# Designing a minibinder for bacterial 4-oxalmesaconate hydratase

Target: MTKRAFAIAAHPDDIEFCMAGTLLLLGKAGYELHYMNIANGCCGSLVHGPEETARIRREEGRRSAELMNAHFHESIANDLEVFYDKPLLTKVAAVMRRVAPDILLVHSPQDYMEDHTNACRLAVSAAFAMGIVNYTTDPDTKAVQKPVTIYHAQPHGNHDPSGAFVKPEIAVDISSVMETKAEALALHESQRKWLDETQGMDSYINTMKQFGAEVAGKFKGPEFAEGWRKHLHAGFCSPDADPLSQALTGYCYS

Starting binder: SAEQADRLRRLFETPGADGELIARLARILSGFGAFYVIYMWPKNTREKRRRLVEYVARHVAKR

Modelled complex:
């Protein structure tokens, strides 16, 4: 059966900043790829109102997912409304059951804003509930009883809310796919253009590369890396499961 | 508003006012923009800071 990887984050461009290199490498390793931003990005414009911003940013994310050869999943919340509550959890759990991932890529448990933290909590809870037959989802979706291994991405800027650098357990060398990662991020034109105009050509892309170089700098060898911490196995997978490292043999540093 | 735009421009030209300016920019910008302002301001040249202030000022003037 085809193995599945699911990247799920809070806002349009989060996956591209924190996860896309790893997601691209998993695709090259034969994984079927899945991409979801829980929130629609509606607050992310000084030019457009929330409905138009959400429409624009949806299309940017869809094109990025298409470029990465990933299945695009619709947002189900507005910005600043990624709450850890029953209505939203039941919707995320329905998506989780339909995807039925083997590898789940999520935000750091702690990040600079609460939508990121809550998106992580929702995804982890939905993965826990994926196989629980008595947990009813919205829409009603059949429980899927299979192991899932969860990996937490770096927080934006590689520092937790207290300002401490977050040391990854696994660094994935993404140097060979950095050009494609940059192309995927660049499709978020509503975010890229104003930064390039105000801060210089490629400022948006170079900030992403800078974060990757910082992670790589903690390990000997890679030019660019994405950092990961494996979620505790209890309730999800066997204690020794590490399908990320198995799939990406030769790309992982510890 | 035009008043908000003028205030941002005046703060940029006022020695010692960077803290207030950064706070106002971060509240006006959202998502990655707010993150970027806070994170990158100390590293930016004065010209990059000026461009950011003017971009925000023009857009708040239209509101």
């Amino acid at each position: 059966m085809t193995k599945r990887a699911f990247a799920i984050a809070a806002h349009p461009d989060d996956i591209e900043f924190c996860m896309a290199g790893t997601l691209l490498l998993l695709g090259k390793a034969g994984y079927e790829l899945h991409y979801m931003n829980i929130a629609n990005g509606c607050c992310g414009s000084l030019v457009h109102g929330p409905e138009e911003t959400a429409r624009i940013r949806r299309e940017e994310g869809r094109r990025s997912a298409e470029l990465m050869n990933a299945h695009f999943h619709e947002s189900i919340a507005n910005d600043l409304e990624v709450f850890y509550d029953k209505p939203l959890l039941t919707k995320v759990a329905a998506v989780m059951r339909r995807v039925a991932p083997d590898i789940l890529l999520v935000h750091s448990p702690q990040d600079y804003m609460e939508d990121h933290t809550n998106a992580c909590r929702l995804a982890v809870s939905a993965a826990f509930a994926m196989g629980i037959v008595n947990y009813t989802t919205d829409p009603d979706t059949k429980a899927v009883q299979k192991p899932v291994t969860i990996y937490h991405a770096q927080p934006h800027g590689n520092h937790d809310p207290s300002g401490a650098f977050v040391k990854p357990e696994i660094a994935v060398d993404i140097s060979s796919v950095m050009e494609t990662k940059a192309e995927a991020l660049a499709l978020h034109e509503s975010q890229r253009k104003w930064l390039d105009e105000t801060q210089g050509m490629d400022s948006y892309i170079n900030t992403m590369k800078q974060f990757g170089a910082e992670v790589a700098g903690k390990f000997k060898g890679p030019e660019f890396a994405e950092g990961w911490r494996k979620h505790l196995h209890a309730g999800f997978c066997s204690p020794d499961a590490d399908p990320l490292s198995q799939a990406l043999t030769g790309y992982c540093y510890s | 508003s035009a008043e908000q735009a003028d205030r941002l421009r005046r703060l940029f030209e006022t020695p010692g006012a960077d803290g207030e300016l950064i706070a106002r920019l971060a509240r006006i910008l959202s998502g990655f923009g707010a993150f970027y302002v806070i994170y990158m301001w100390p590293k930016n040249t004065r010209e990059k800071r000026r461009r950011l202030v003017e971009y925000v000022a023009r857009h708040v003037a239209k509101r």

All structures and binding changes here are computed predictions, not laboratory measurements.

## Trial 1

Problem: In the starting binder, our first parent, L29 (helix 2) touches target L46 and W194, and L52 (helix 4) touches W194. What does L29I+L52V do?

Solution: Predicted affinity is essentially unchanged, so the parent stays. I29 keeps only target W194 and V52 grazes the surface, suggesting some tolerance for other aliphatic side chains.

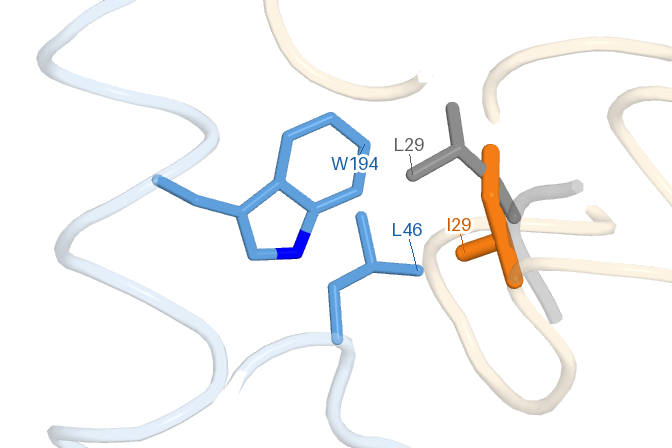
L29I beside target L46 and W194, with the old side chain gray, the new orange and the target blue. The close-ups each come from a single predicted structure, whose polar contacts are dashed; only those that persist from model to model count as bonds in the text.

## Trial 2

Problem: In binder helix 3, F32 contacts target F17, L195 and Y204, while G33 grazes target W194. How does F32Y+G33E fare?

Solution: It ranks lower, with no reliable pose. The added bulk or charge may fit poorly among these largely nonpolar neighbors.

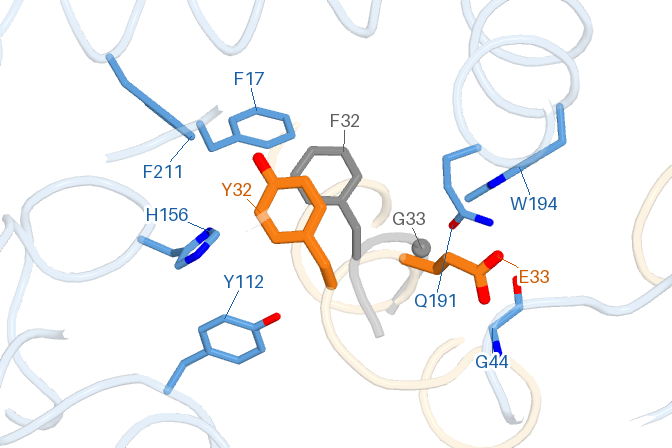
F32Y+G33E with target F17, Q191 and W194.

## Trial 3

Problem: In binder helix 4, K48 hydrogen-bonds with target Q199 and L52 meets target W194. What follows from K48R+L52E?

Solution: Predicted affinity decreases, and the binder's placement is uncertain. Putting a carboxylate against tryptophan is one possible cost.

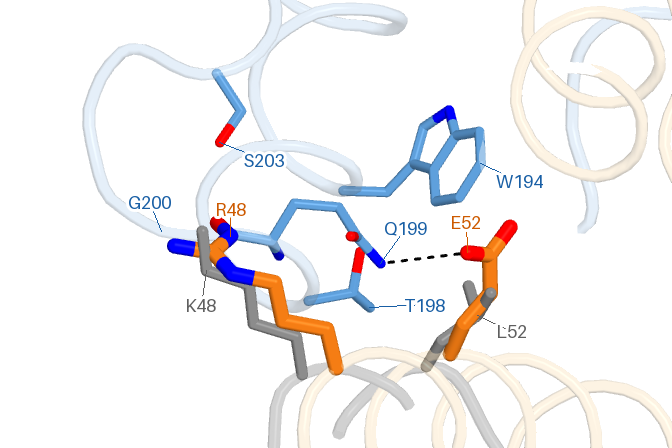
K48R+L52E with target W194, T198 and Q199.

## Trial 4

Problem: Binder G31 (loop) and K43 (helix 3) only brush target Y112 and Q210, respectively. Does G31F+K43H matter?

Solution: It ranks about level, and the parent stays. F31 reaches target H11, C43, D79, L80 and M113, while H43 makes no lasting contact. Binder L29 and V56 lose target L46, perhaps offsetting the gain.

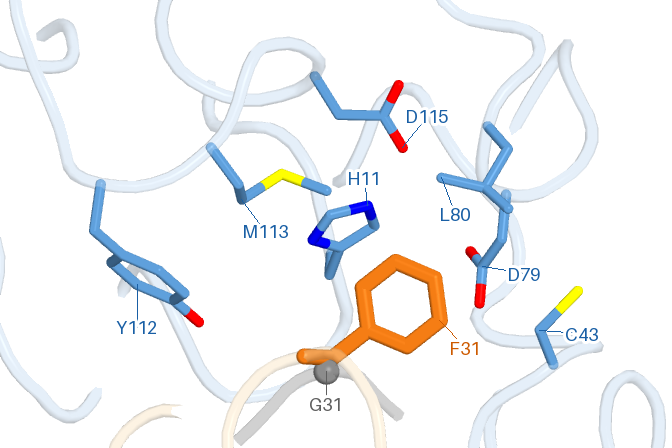
G31F with target H11, C43, D79, L80 and M113.

## Trial 5

Problem: Binder loop residue S30 hydrogen-bonds to the backbone of target C43, and F32 lies against target F17, L195 and Y204. What about S30F+F32A?

Solution: Predicted affinity increases greatly, and this becomes the parent. F30 occupies the target pocket formed by H11, C43, D79, L80 and M113. A32 keeps target F17, and binder Y36 gains target F17 and H156. Burying the new ring plausibly helps, though neither mutation is tested alone.

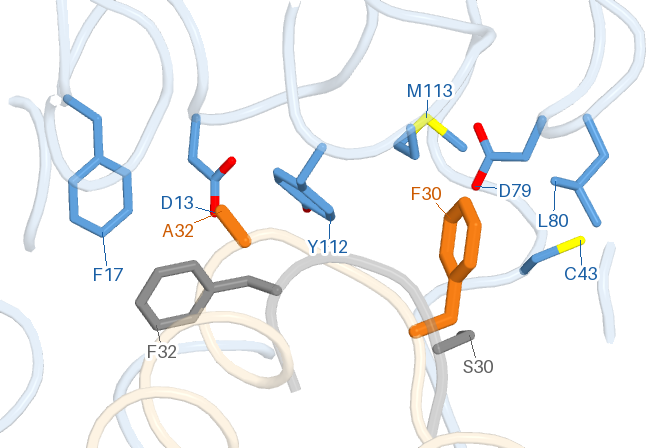
S30F+F32A with target F17, C43, L80 and M113.

## Trial 6

Problem: Binder F35, in helix 3, rests against target Y112 and H156. How does F35M compare?

Solution: It is superior by the score and is carried forward. M35 keeps both contacts and adds target F17, T207 and F211. A flexible chain probably follows this aromatic surface better than a rigid ring.

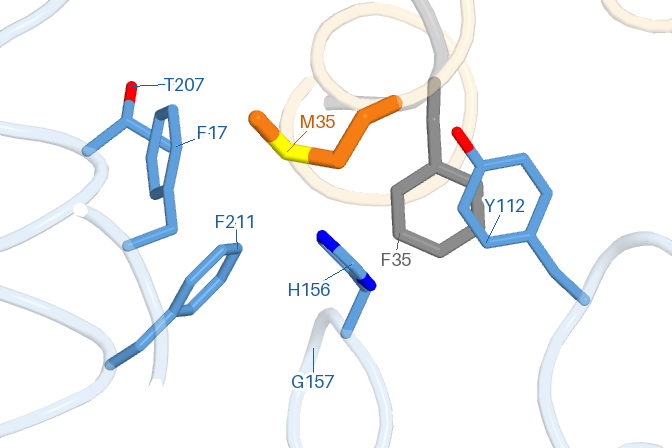
F35M with target F17, Y112, H156, T207 and F211.

## Trial 7

Problem: Binder A32 contacts target Q191 and Y204, while M35 spans target F17, Y112, H156, T207 and F211. What does A32Q+M35I do?

Solution: It ranks far lower. Q32 hydrogen-bonds to target D14 and H156, but I35 retains only target Y112. Burying an amide may be costly, and branched isoleucine may lack methionine's reach.

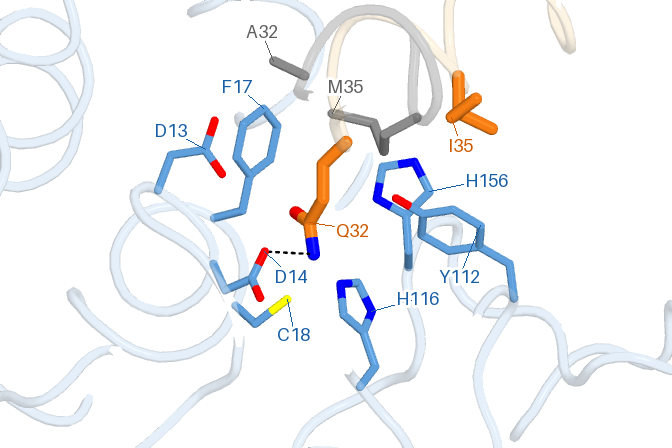
A32Q+M35I with target D14, F17, Y112 and H156.

## Trial 8

Problem: In binder helix 3, A32 sits against target Q191 and Y204, and A34 skims target Y112. How does A32Y+A34W fare?

Solution: It is far inferior by the score and cannot be placed reliably. Two large rings may crowd the helix off the target.

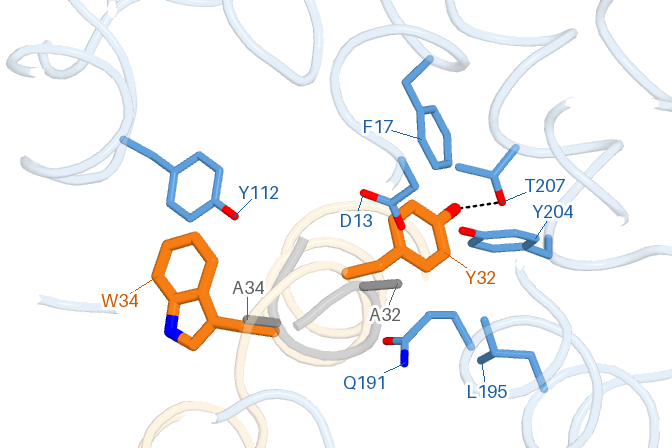
A32Y+A34W with target Y112, Q191 and Y204.

## Trial 9

Problem: Binder L29 bridges target L46 and W194. What happens with L29N?

Solution: Predicted affinity decreases sharply. N29 keeps target L46 but loses W194, suggesting that a polar amide poorly replaces leucine between hydrophobic partners.

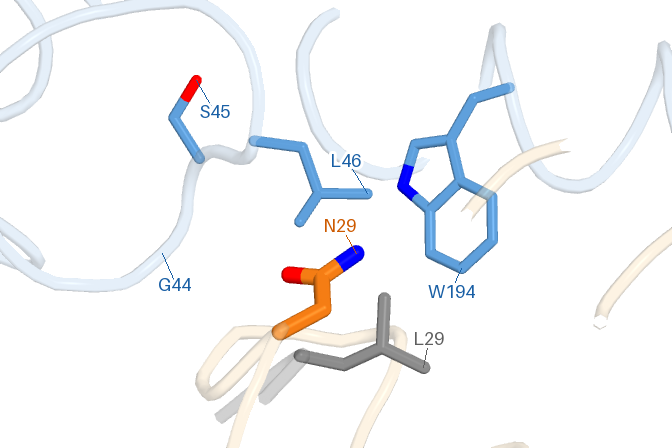
L29N with target L46 and W194.

## Trial 10

Problem: Binder F30 fills the pocket around target L80, and A34 lightly touches target Y112. Where does F30W+A34I rank?

Solution: Far lower. W30 keeps the pocket contacts and hydrogen-bonds to target D79, and I34 settles against Y112. However, contacts with target L46, Q191 and F17 are lost elsewhere, so the extra bulk may displace neighboring binder residues.

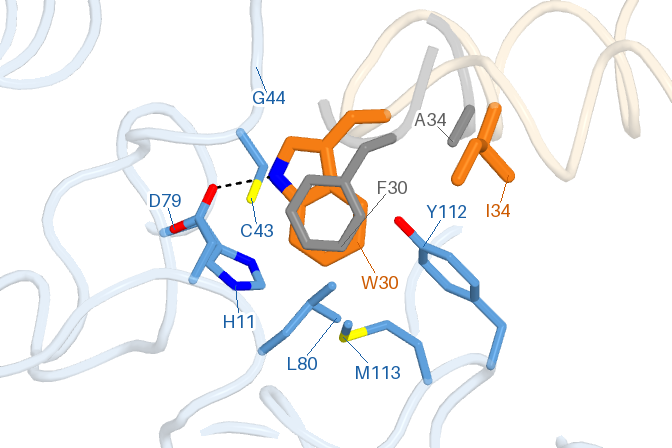
F30W+A34I with target D79, L80 and Y112.

## Trial 11

Problem: Binder L29 meets target L46 and W194, next to F30 in its pocket. What does L29M+F30M change?

Solution: Predicted affinity decreases greatly. M29 loses target L46, and M30 loses target C43 and M113. Methionine may fill the pocket less completely than a flat ring.

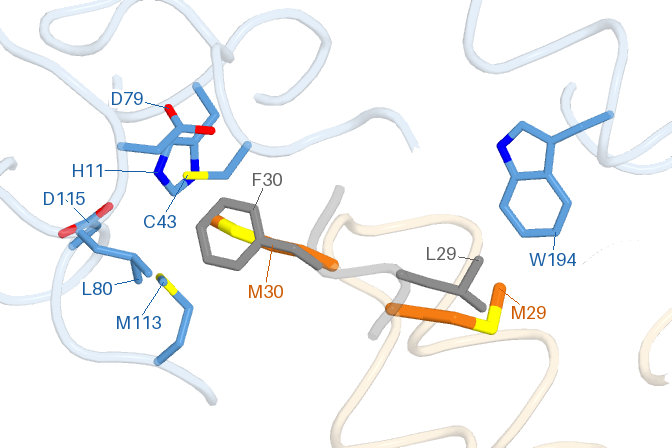
L29M+F30M with target C43, L80, M113 and W194.

## Trial 12

Problem: Binder H59, in helix 4, leans on target L46. How does H59W compare?

Solution: It is much inferior by the score. W59 adds target V47, but binder A32, I38 and Y39 lose interactions with target Q191, Y112 and H156, respectively. The larger ring may shift the whole binder.

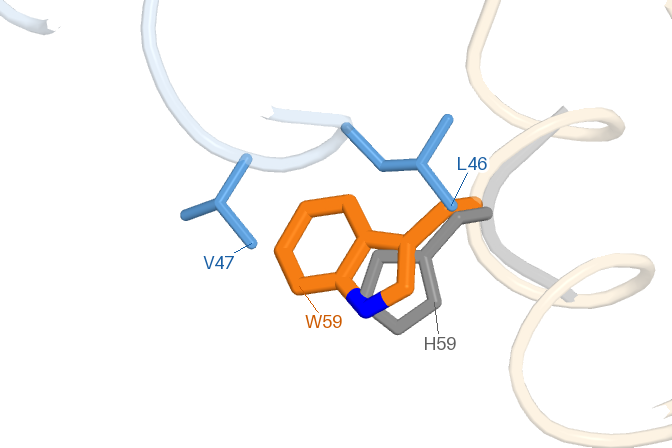
H59W with target L46 and V47.

## Trial 13

Problem: Binder Y39 (helix 3) contacts target Y112, H156, G157 and F211, while R51 (helix 4) meets target T198. What about Y39H+R51Q?

Solution: The design ranks lower. H39 preserves a hydrogen bond to the target H156 backbone but loses packing against Y112 and H156, and Q51 scarcely reaches T198. Both replacements may be too short.

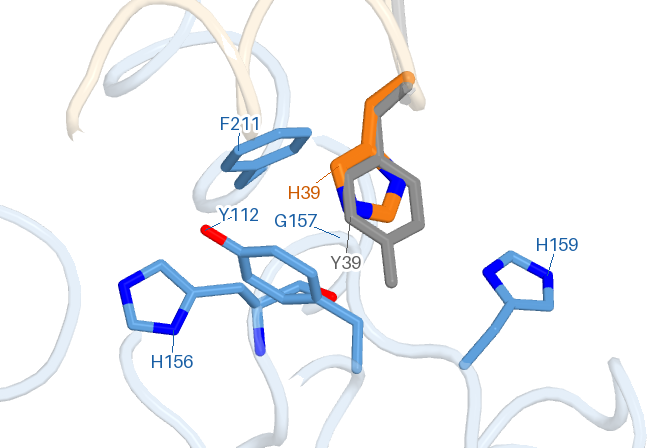
Y39H with target Y112, H156, G157 and F211.

## Trial 14

Problem: Binder Y36 (helix 3) touches target L195 and hydrogen-bonds to Q199, while binder H59 touches target L46. What follows from Y36K+H59Y?

Solution: Predicted affinity decreases steeply, and no dependable pose emerges. Trading a ring for a charge at 36, or adding bulk at 59, could be responsible.

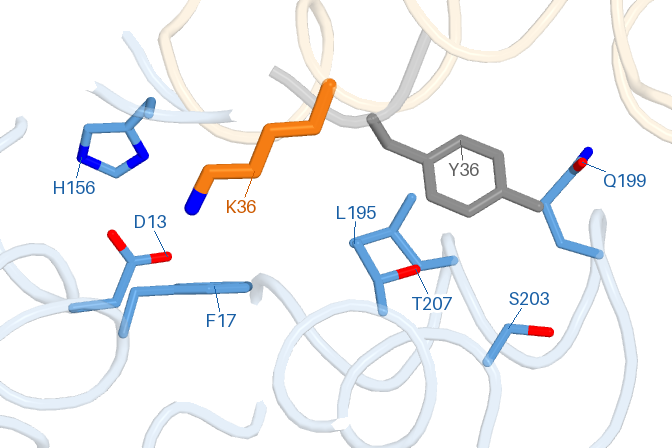
Y36K with target L195 and Q199.

## Trial 15

Problem: Binder Y36 lies against target L195 and Q199, hydrogen-bonding to the latter. What does Y36F do?

Solution: It ranks far lower. F36 keeps both neighbors but loses the hydrogen bond, and contacts with target Q191 and T207 disappear elsewhere. The hydroxyl probably helps position helix 3.

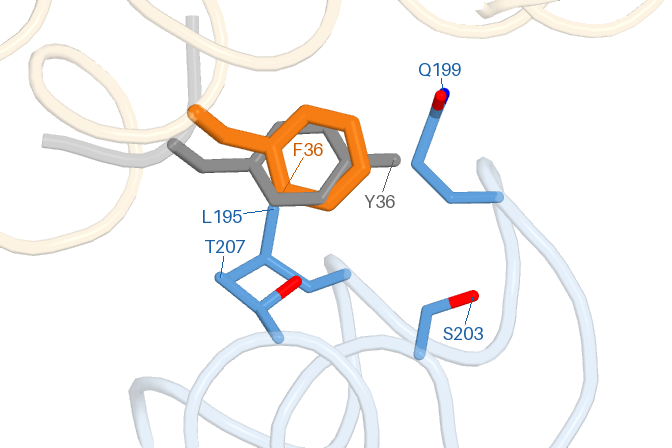
Y36F with target L195, Q199 and T207.

## Trial 16

Problem: Binder I28 (helix 2) brushes target L46, and N44 (loop) hydrogen-bonds to target Q199. How does I28L+N44T fare?

Solution: Predicted affinity increases, making this the parent. L28 and T44 only graze those same partners, so their own contacts do not explain the gain. A subtle repositioning may help, since binder M40 now reaches target F211 and binder L52 reaches Q199.

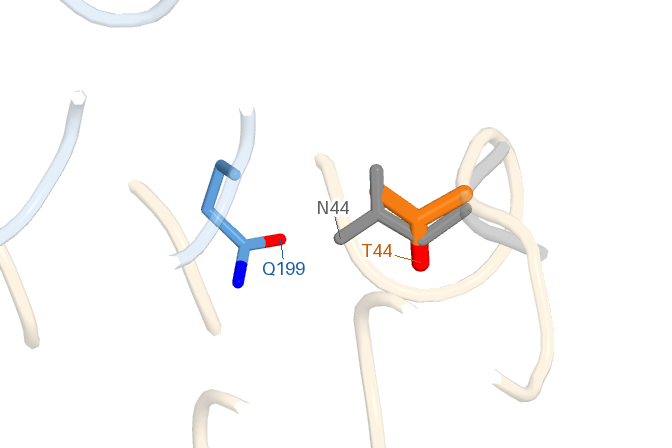
N44T with target Q199.

## Trial 17

Problem: Binder L29 contacts target L46 and W194, while T44 skims target Q199. Where does L29H+T44L rank?

Solution: Far below the parent. H29 keeps both partners and adds a hydrogen bond to W194, while L44 remains peripheral. The contacts offer no clear explanation, though burying polar histidine may be costly.

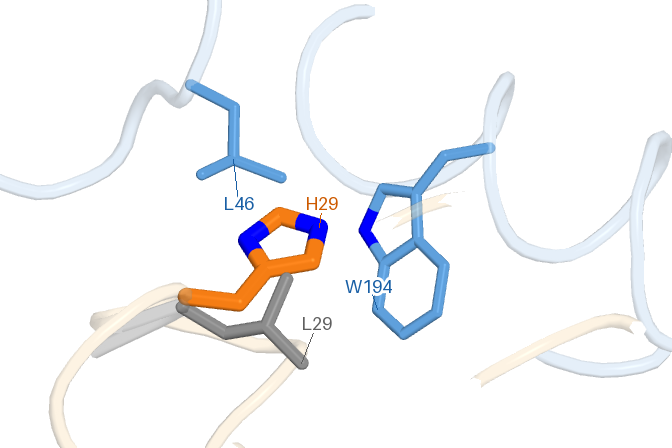
L29H with target L46 and W194.

## Trial 18

Problem: Binder F30 occupies the pocket around target L80, and M40 (helix 3) touches target T207 and F211. What does F30S+M40Q do?

Solution: It is far inferior by the score. S30 hardly reaches target C43 and G44, while Q40 loses F211 and hydrogen-bonds to target T207 and Q210. The new bonds probably cannot compensate for an emptied pocket.

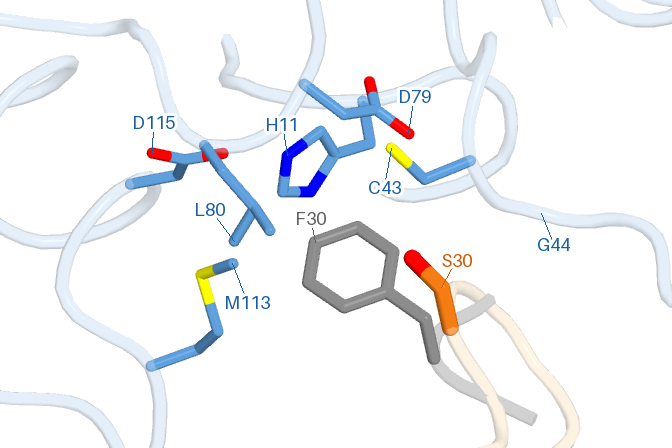
F30S with target H11, C43, D79, L80 and M113.

## The final design

The best design, from trial 16, carries I28L+S30F+F32A+F35M+N44T. It ranks far higher than the start and has a confidently predicted interface.

Final binder: SAEQADRLRRLFETPGADGELIARLARLLFGAGAMYVIYMWPKTTREKRRRLVEYVARHVAKR

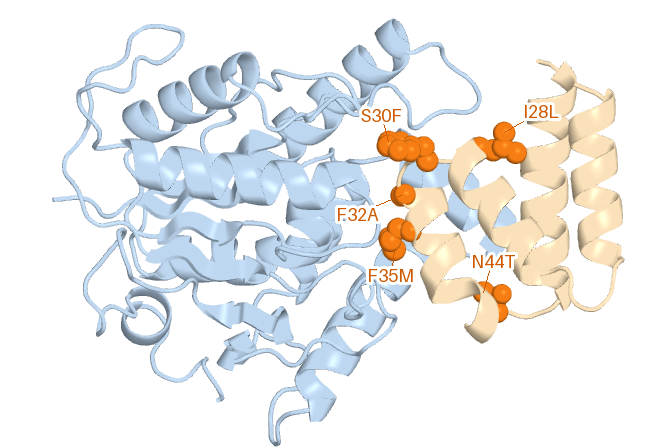
The final complex, with the target pale blue, the binder pale orange and the mutated side chains as orange spheres.

## What this target wants

The predictions favor phenylalanine at binder position 30, in the pocket of target H11, C43, D79, L80 and M113, paired with a small alanine at 32. They favor an aliphatic residue such as leucine at 29, against target L46 and W194, and flexible methionine at 35, among the target's aromatic rings.

Tyrosine is preferred at binder positions 36 and 39, combining packing with hydrogen bonds to target Q199 and the H156 backbone, although only 36 is tested alone. Binder M40 covers target T207 and F211. Along helix 4, binder K48 hydrogen-bonds to target Q199, binder L52 and Y55 cover target W194, and binder V56 and H59 meet target L46.

The predictions disfavor polar residues at binder position 29, losing the hydroxyl at 36 and tryptophan at 59. Paired mutations also argue against replacing F30 or enlarging A32 and A34. An added contact is no guarantee of higher predicted affinity, especially when others are lost.